The target is an alpha/beta hydrolase, or possibly one domain of it, from an unclassified Acinetobacter. The site combines a helical face with neighbouring loops and a bit of strand, and the binder is a nanobody. Every structure here is computed, and each outcome rests on a prediction of the interface rather than a measured affinity.

Target sequence: MPWIQKNAPAKVDSKKTVLLGSSLGGLSSAYLALENPNQISHVVPLSGSFWWQNAPTDLPNGMSKIIRDKTSQPKQHWFITANSYESSRNNNELSILETSPIVAADLKSKGHDVHYQSYIGGHSYAVWQVALQDALKHFFVHK

Starting nanobody: QVQLQESGGGLVQPGGSLRLSCAASGTGASFNYGGWYRQAPGKERELVASISSNGGTVYAESVEGRFTISRDNVKNTLYLQMNSLKPEDTAMYYCRDYRTRSWGQGTQVTVSS

Predicted starting complex, target first:
Amino acid sequence: MPWIQKNAPAKVDSKKTVLLGSSLGGLSSAYLALENPNQISHVVPLSGSFWWQNAPTDLPNGMSKIIRDKTSQPKQHWFITANSYESSRNNNELSILETSPIVAADLKSKGHDVHYQSYIGGHSYAVWQVALQDALKHFFVHK
Amino acid sequence: QVQLQESGGGLVQPGGSLRLSCAASGTGASFNYGGWYRQAPGKERELVASISSNGGTVYAESVEGRFTISRDNVKNTLYLQMNSLKPEDTAMYYCRDYRTRSWGQGTQVTVSS
Repeated sequence: MPWIQKNAPAKVDSKKTVLLGSSLGGLSSAYLALENPNQISHVVPLSGSFWWQNAPTDLPNGMSKIIRDKTSQPKQHWFITANSYESSRNNNELSILETSPIVAADLKSKGHDVHYQSYIGGHSYAVWQVALQDALKHFFVHK
Repeated sequence: QVQLQESGGGLVQPGGSLRLSCAASGTGASFNYGGWYRQAPGKERELVASISSNGGTVYAESVEGRFTISRDNVKNTLYLQMNSLKPEDTAMYYCRDYRTRSWGQGTQVTVSS
């Protein structure tokens, strides 16, 4: 057993950890959260690059495969965002605006607590700062 | 090759309801991953709702609580139940099969007094 688990098991187990990122960082945050479900409790993929195309032919994107393949996962809390100008211009392609709600739906189907939010705007820190504030209010401020 | 055909659009008064259907036909037709989109004149096409293979659903904030996406895997049909319709919901509505990335031809919904 790790030394930390033996010496502070309740504090380590009760620790709330938020993982967040934008664009490729959003994709990475989602991946790392699913790989470390006992360490990461809250996840904020902002305009995540979920259009990654390494998927089986029966799935819309690679993140959908990762979610499908996870079993018996602890429940995590997700705030997933995409912005209105992050759509694909090619009808035969999927981009951030198209794939983010698919990932959210997949996570819901696995028992996660998932909020999906779209914003008016482009691929920019200005929008992501607002979205992050909304995510933290959603997670930690009583309604 | 998968073909998608929407139906159920029309003219309705504010507060009214419509049920859209999208029938999929052809080899490999299914809605394991499906979605509804809409496009109003002069605007970008936007997501209305999506549904995943295990039944998870996501809605645009502007329609959540009023619209419900569902499917019938026996009939290979995707549905959108639209309640409490507002003039802002006026648009051409399109279905999409995410696996094949196919689009339907669209059905017009007009909400007007």

Numbering runs sequentially along each chain, without an antibody scheme. At the start, the nanobody's Tyr33 in CDR1 lies between the target's Leu59–Pro60 loop and its helix residues Ile102 and Asp106. CDR2 covers that helix from Pro101 to Ser109, while CDR3 reaches the target's Asp58 and Asn91–Leu94 loop.

## Design 1

With the starting nanobody as the baseline, S52H+G56T+R99S lowers predicted affinity. The binder's Ser52 sat against the target's Ala105 and Asp106, Gly56 grazed Ala105 and Ser109, and Arg99 lay along Asp58. The variant cannot be placed reliably, so its contacts are unknown. Larger CDR2 side chains may crowd the helix, but losing an arginine beside an aspartate could also matter.

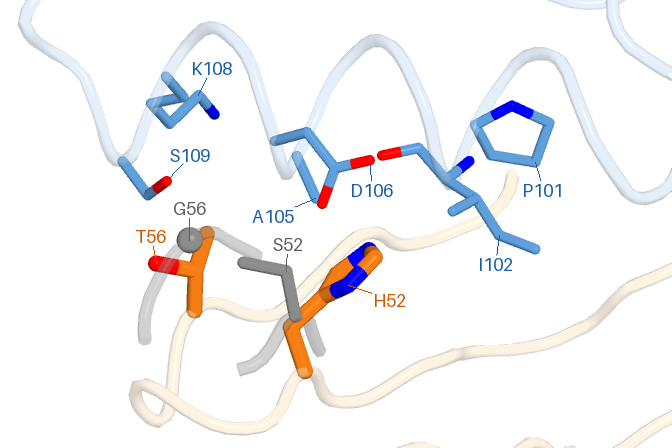
S52H and G56T near the target's Ala105, Asp106 and Ser109, with old side chains gray, new ones orange and target residues blue. In every panel, a dashed line is a polar contact in that particular model; some don't hold up in repeat predictions, and the text doesn't count them.

## Design 2

The binder is changed by S52L+G56L+T57D, and the computed binding is weaker. Again no dependable pose emerges. The leucines add bulk at the same two helix-facing positions, which fits the crowding idea. Thr57 hydrogen-bonded to the target's Lys108 through its backbone, so aspartate need not remove that bond, and its effect is unclear.

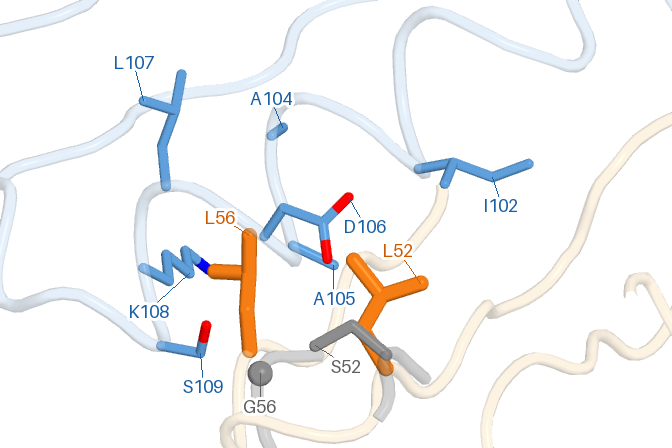
S52L and G56L, laid onto the earlier design's pose, near the target's Ala105, Asp106 and Ser109.

## Design 3

The model estimates that Y98L+R101W diminishes binding. In CDR3, Tyr98 covered the target's Leu94 and Ile102, while Arg101 touched Leu94 and hydrogen-bonded to the Asn92 backbone. The new arrangement is uncertain. Losing either the aromatic ring or arginine's long, flexible hydrogen-bond donor could be responsible.

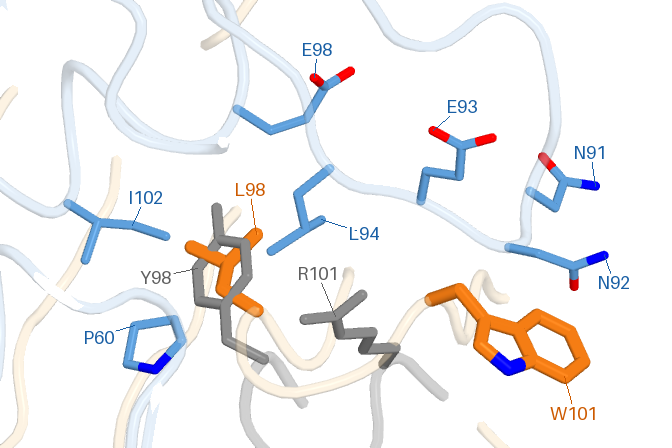
Y98L and R101W near the target's Asn92, Leu94 and Ile102.

## Design 4

When you put N54G into the binder, predicted affinity rises sharply. This CDR2 position only brushes the target's Ser109, before and after. The differences lie elsewhere: the binder's Ser52 gains a hydrogen bond to the Ala105 backbone, while Arg96 and Trp103 lose their contacts with the target's Asn91. Glycine allows backbone angles that other residues find costly, so I suspect it lets CDR2 settle against the helix. This becomes the best design so far.

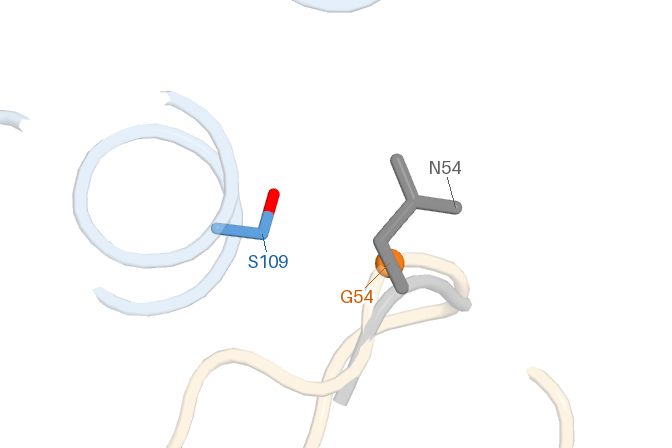
N54G beside the target's Ser109.

## Design 5

G34A+G54N+V58I is predicted to make the binder bind worse than the best design so far. Ala34 in CDR1 adds only a glancing contact with the target's Ile102. Asn54 skims Ser109 and Lys110, and the binder's Ser52 loses its new hydrogen bond. In CDR2, Ile58 keeps valine's contacts with Ala104, Ala105 and Tyr116 but loses Pro101 and Lys108. Undoing the glycine could explain the decline by itself, so we cannot blame isoleucine.

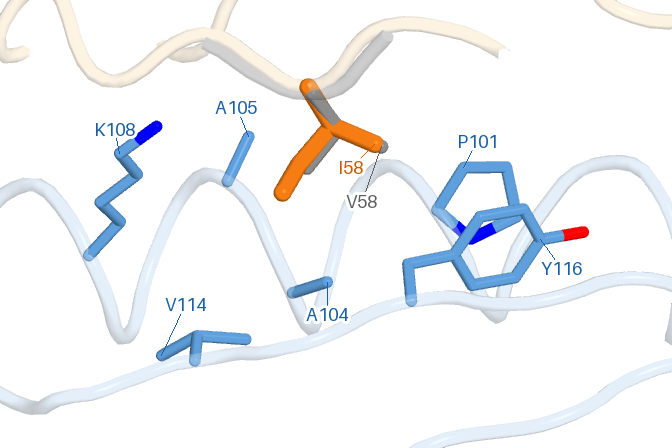
V58I among the target's Pro101, Ala104, Ala105, Lys108 and Tyr116.

## Design 6

Against the best design so far, S52N+R101W greatly lowers predicted affinity. Ser52 and Arg101 hydrogen-bonded to the target backbone at Ala105 and Asn92, respectively, and the model cannot settle on a complex with them replaced. Asparagine may be too large beside the helix, and tryptophan too rigid for the loop, though neither is tested alone.

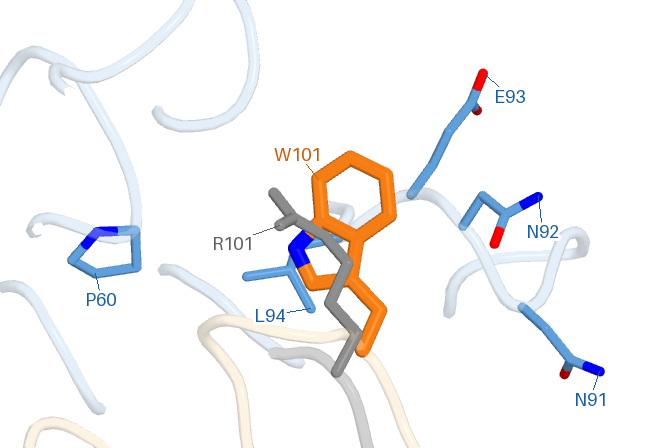
R101W beside the target's Asn91 to Leu94 and Pro60.

## Design 7

The swaps are G34A+S52A+G54S, and the expected result is impaired binding. Ala34 makes no lasting contact. Ala52 stays against the target's Ala105 and Asp106 but lacks serine's hydrogen bond, while Ser54 forms one to Ser109. That new bond is not enough to carry the combination, perhaps because giving up glycine at 34 or 54 strains the binder.

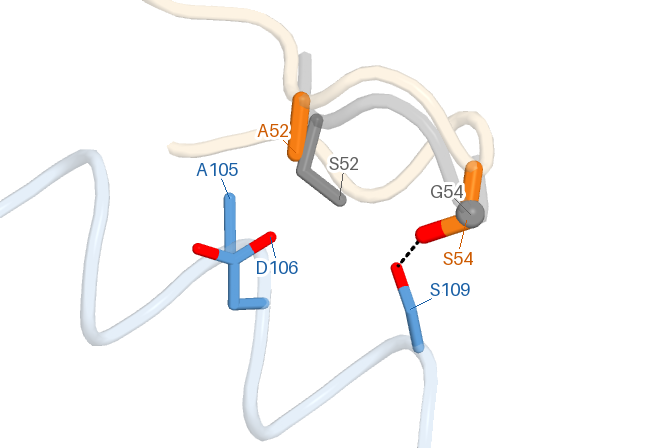
S52A and G54S against the target's Ala105, Asp106 and Ser109.

## Design 8

By the model's estimate, S30G+Y33W+S52A boosts binding. Position 30 in CDR1 has no persistent target contact in either form. Trp33 keeps tyrosine's contacts with the target's Leu59, Pro60 and Ile102, and also hydrogen-bonds to Asp106; its broader ring may fill this space better. Ala52 again gives up the bond to Ala105, so that bond appears dispensable. Meanwhile, the backbones of the binder's Gly55 and Gly56 gain hydrogen bonds to the target's Ser109. The credit cannot be divided, and all three swaps carry forward in the best design so far.

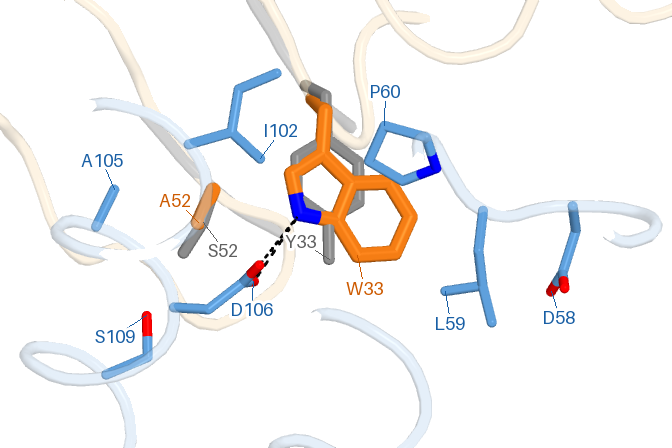
Y33W and S52A near the target's Leu59, Pro60, Ile102, Ala105 and Asp106.

## Design 9

Put W33F+A52T+G54N into the binder and its modelled affinity falls steeply. There is no trustworthy pose to inspect. Phenylalanine cannot make Trp33's hydrogen bond to the target's Asp106, threonine adds a branch where Ala52 met the helix, and Asn54 reverses an earlier gain. Any of these could contribute.

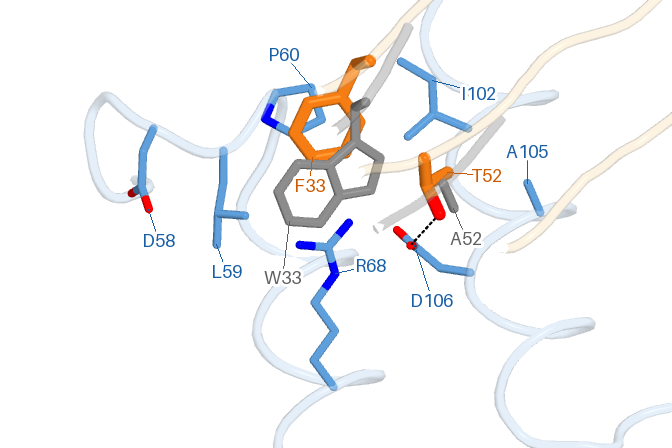
W33F and A52T near the target's Pro60, Ile102, Ala105 and Asp106.

## Design 10

W33F+G54D+R99Y leaves a binder expected to bind far worse. Its placement is again unresolved. Besides removing the hydrogen-bond donor at 33 and the glycine near the target's Ser109, it takes away Arg99's positive charge beside the target's Asp58. The individual costs remain entangled.

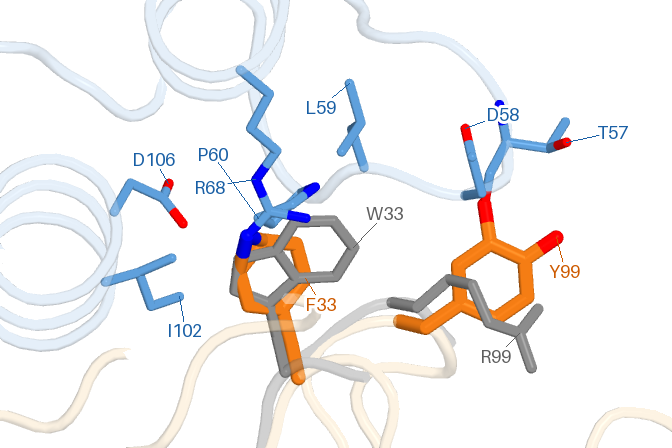
W33F and R99Y near the target's Asp58, Leu59, Pro60 and Asp106.

## Design 11

Relative to the best design so far, W33F alone greatly reduces predicted affinity. Phe33 still rests against the target's Leu59, Pro60 and Ile102, but loses all contact with Asp106, and the binder's Gly55 loses its bond to Ser109. Tyrosine and tryptophan both offer a ring and a hydrogen-bond donor, whereas phenylalanine offers only the ring. I infer that the polar link to Asp106 matters, although ring size may too. This swap could account for much of the loss in the previous two designs.

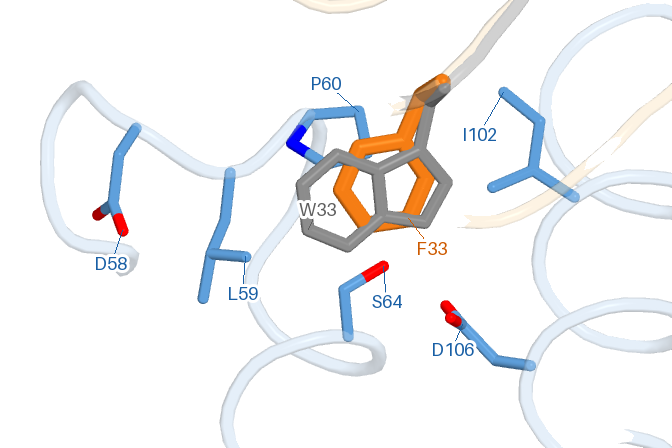
W33F among the target's Leu59, Pro60, Ile102 and Asp106.

## Design 12

The binder takes V58A+Y98F, and what follows in the prediction is weaker binding. Phe98 keeps tyrosine's contacts with the target's Leu94 and Ile102. Ala58 retains Pro101 but no longer reaches Ala104, Ala105 or Tyr116, making the lost hydrophobic cover the likelier cause. The interface also shifts: the binder's Trp33 leaves Ile102 and Leu47 moves from Pro101 to Glu98. New framework hydrogen bonds, from Tyr37 to the target's Glu98 and Glu44 to its Ser87, do not make up the difference.

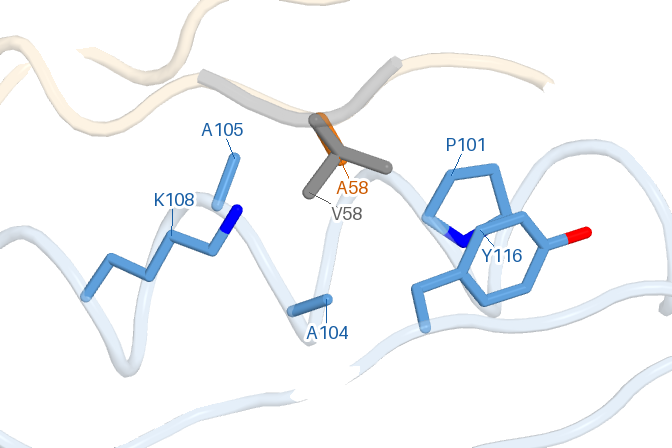
V58A facing the target's Pro101, Ala104, Ala105 and Tyr116.

## Design 13

The calculation suggests that S50G+G54F+G56S severely diminishes binding. Among these CDR2 residues, Ser50 only grazed the target's Pro101, Gly54 brushed Ser109, and Gly56 bonded to Ser109 through its backbone. No convincing complex results. Replacing two glycines may disrupt a turn that needs to lie close to the helix.

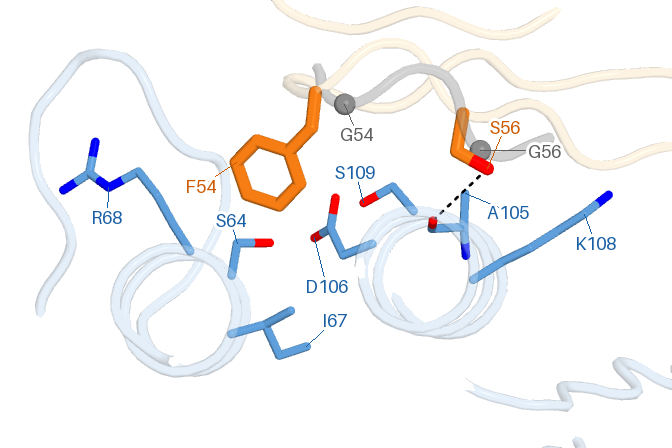
G54F and G56S near the target's Ala105, Asp106, Lys108 and Ser109.

## Design 14

With G56D alone in the binder, predicted affinity drops a long way. Gly56 offered its backbone to the target's Ser109, and the aspartate variant has no well-defined pose. Charge may play a part, but threonine, leucine and serine here also appeared in poorer designs. The simplest common explanation is that the space or backbone geometry suits glycine.

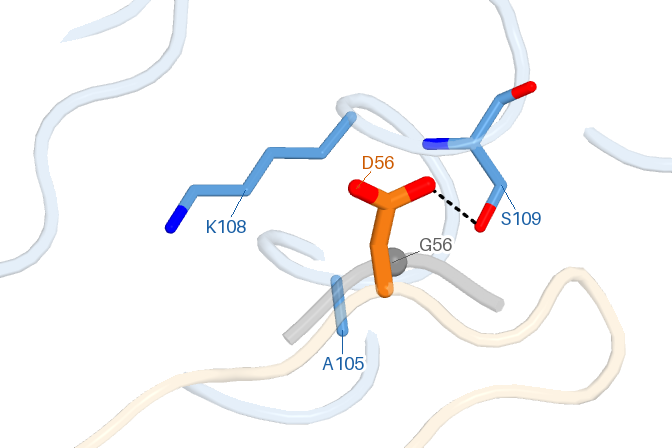
G56D near the target's Ala105, Lys108 and Ser109.

## Design 15

W33V+G54E+R96M makes the binder bind worse in the model. Val33 keeps the target's Pro60 and Ile102 but loses Leu59 and Asp106. Glu54 gains a salt bridge to the target's Lys110, while Met96 in CDR3 trades arginine's salt bridge with Glu98 for simple contact. The binder's Asn32 gains a bond to the Asp58 backbone, but Gly55 and Arg101 lose theirs to Ser109 and Pro60. The decline is milder than with W33F alone, so the new interactions may partly compensate.

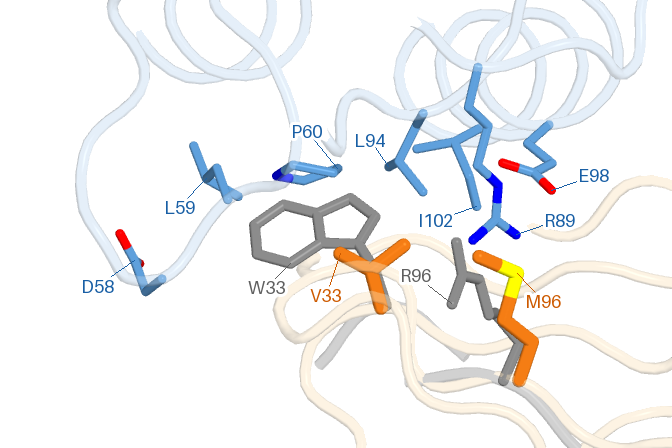
W33V and R96M near the target's Leu59, Pro60, Glu98 and Ile102.

## Design 16

Compared with the best design so far, F31L+N32D raises predicted affinity. Neither CDR1 position touches the target consistently, before or after. Elsewhere, the binder's Arg96 gains hydrogen bonds to the backbones of the target's Asn91 and Glu93, and Trp103 gains one to the Asn91 backbone. The framework's Tyr37, Glu44 and Leu47 lose contact with the target's Glu98, Tyr85 and Tyr116, respectively. CDR1 may be adjusting how the nanobody sits, but the contacts do not show how, or which swap matters. Both are kept.

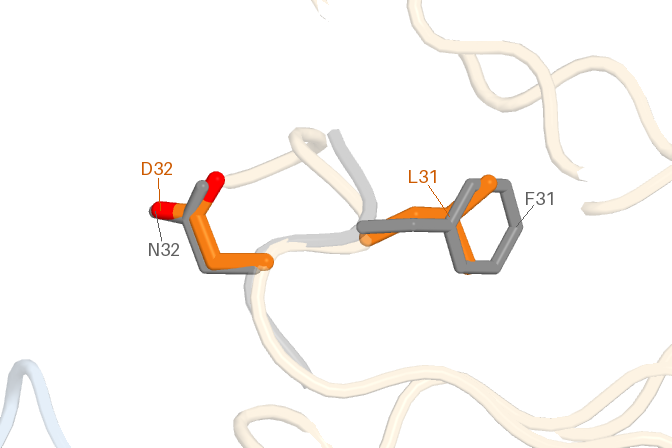
F31L and N32D, with no target residue close enough to be drawn.

## What this target wants

The best design overall is design 16, carrying S30G+F31L+N32D+Y33W+S52A+N54G. Its interface is confidently modelled, and it is predicted to bind far better than the starting nanobody.

Final sequence: QVQLQESGGGLVQPGGSLRLSCAASGTGAGLDWGGWYRQAPGKERELVASIASGGGTVYAESVEGRFTISRDNVKNTLYLQMNSLKPEDTAMYYCRDYRTRSWGQGTQVTVSS

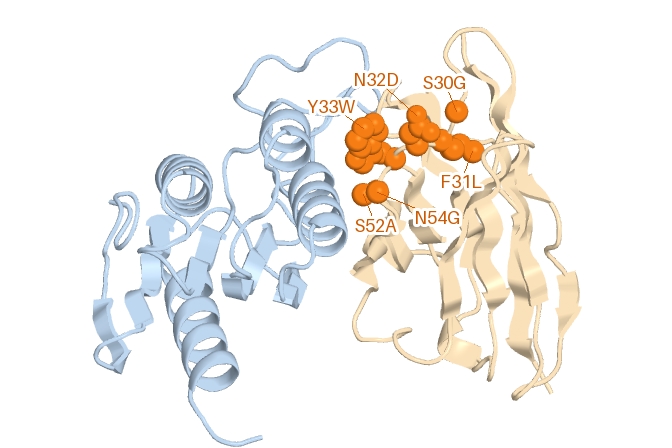
The whole final complex, with the target pale blue, the binder pale orange and side chains that differ from the start as orange spheres.

The predictions favor an aromatic hydrogen-bond donor at binder position 33, covering the target's Leu59, Pro60 and Ile102 while bonding to Asp106. Tryptophan does this in the best design, and tyrosine makes the same contacts. Along the helix they favor a compact CDR2: alanine or serine at 52, glycine at 54, and Gly55 and Gly56 presenting backbone to the target's Ser109. The binder's Thr57 backbone bonds to Lys108, and Val58 covers the hydrophobic patch of Pro101, Ala104, Ala105 and Tyr116, with the framework's Leu47 also meeting Pro101.

The case for CDR3 is less direct, since its swaps never come alone. The favored design keeps an aromatic residue at 98 against the target's Ile102, Arg99 by Asp58 and Leu59, and Arg96, Arg101 and the framework's Trp103 along the Asn91–Leu94 loop. The clearest things to avoid in these predictions are phenylalanine at 33, aspartate at 56 and a return to asparagine at 54. Bulk at 52 and trimming Val58 also look unfavorable, and a new hydrogen bond or salt bridge is no guarantee of better predicted binding when the same design gives up existing contacts.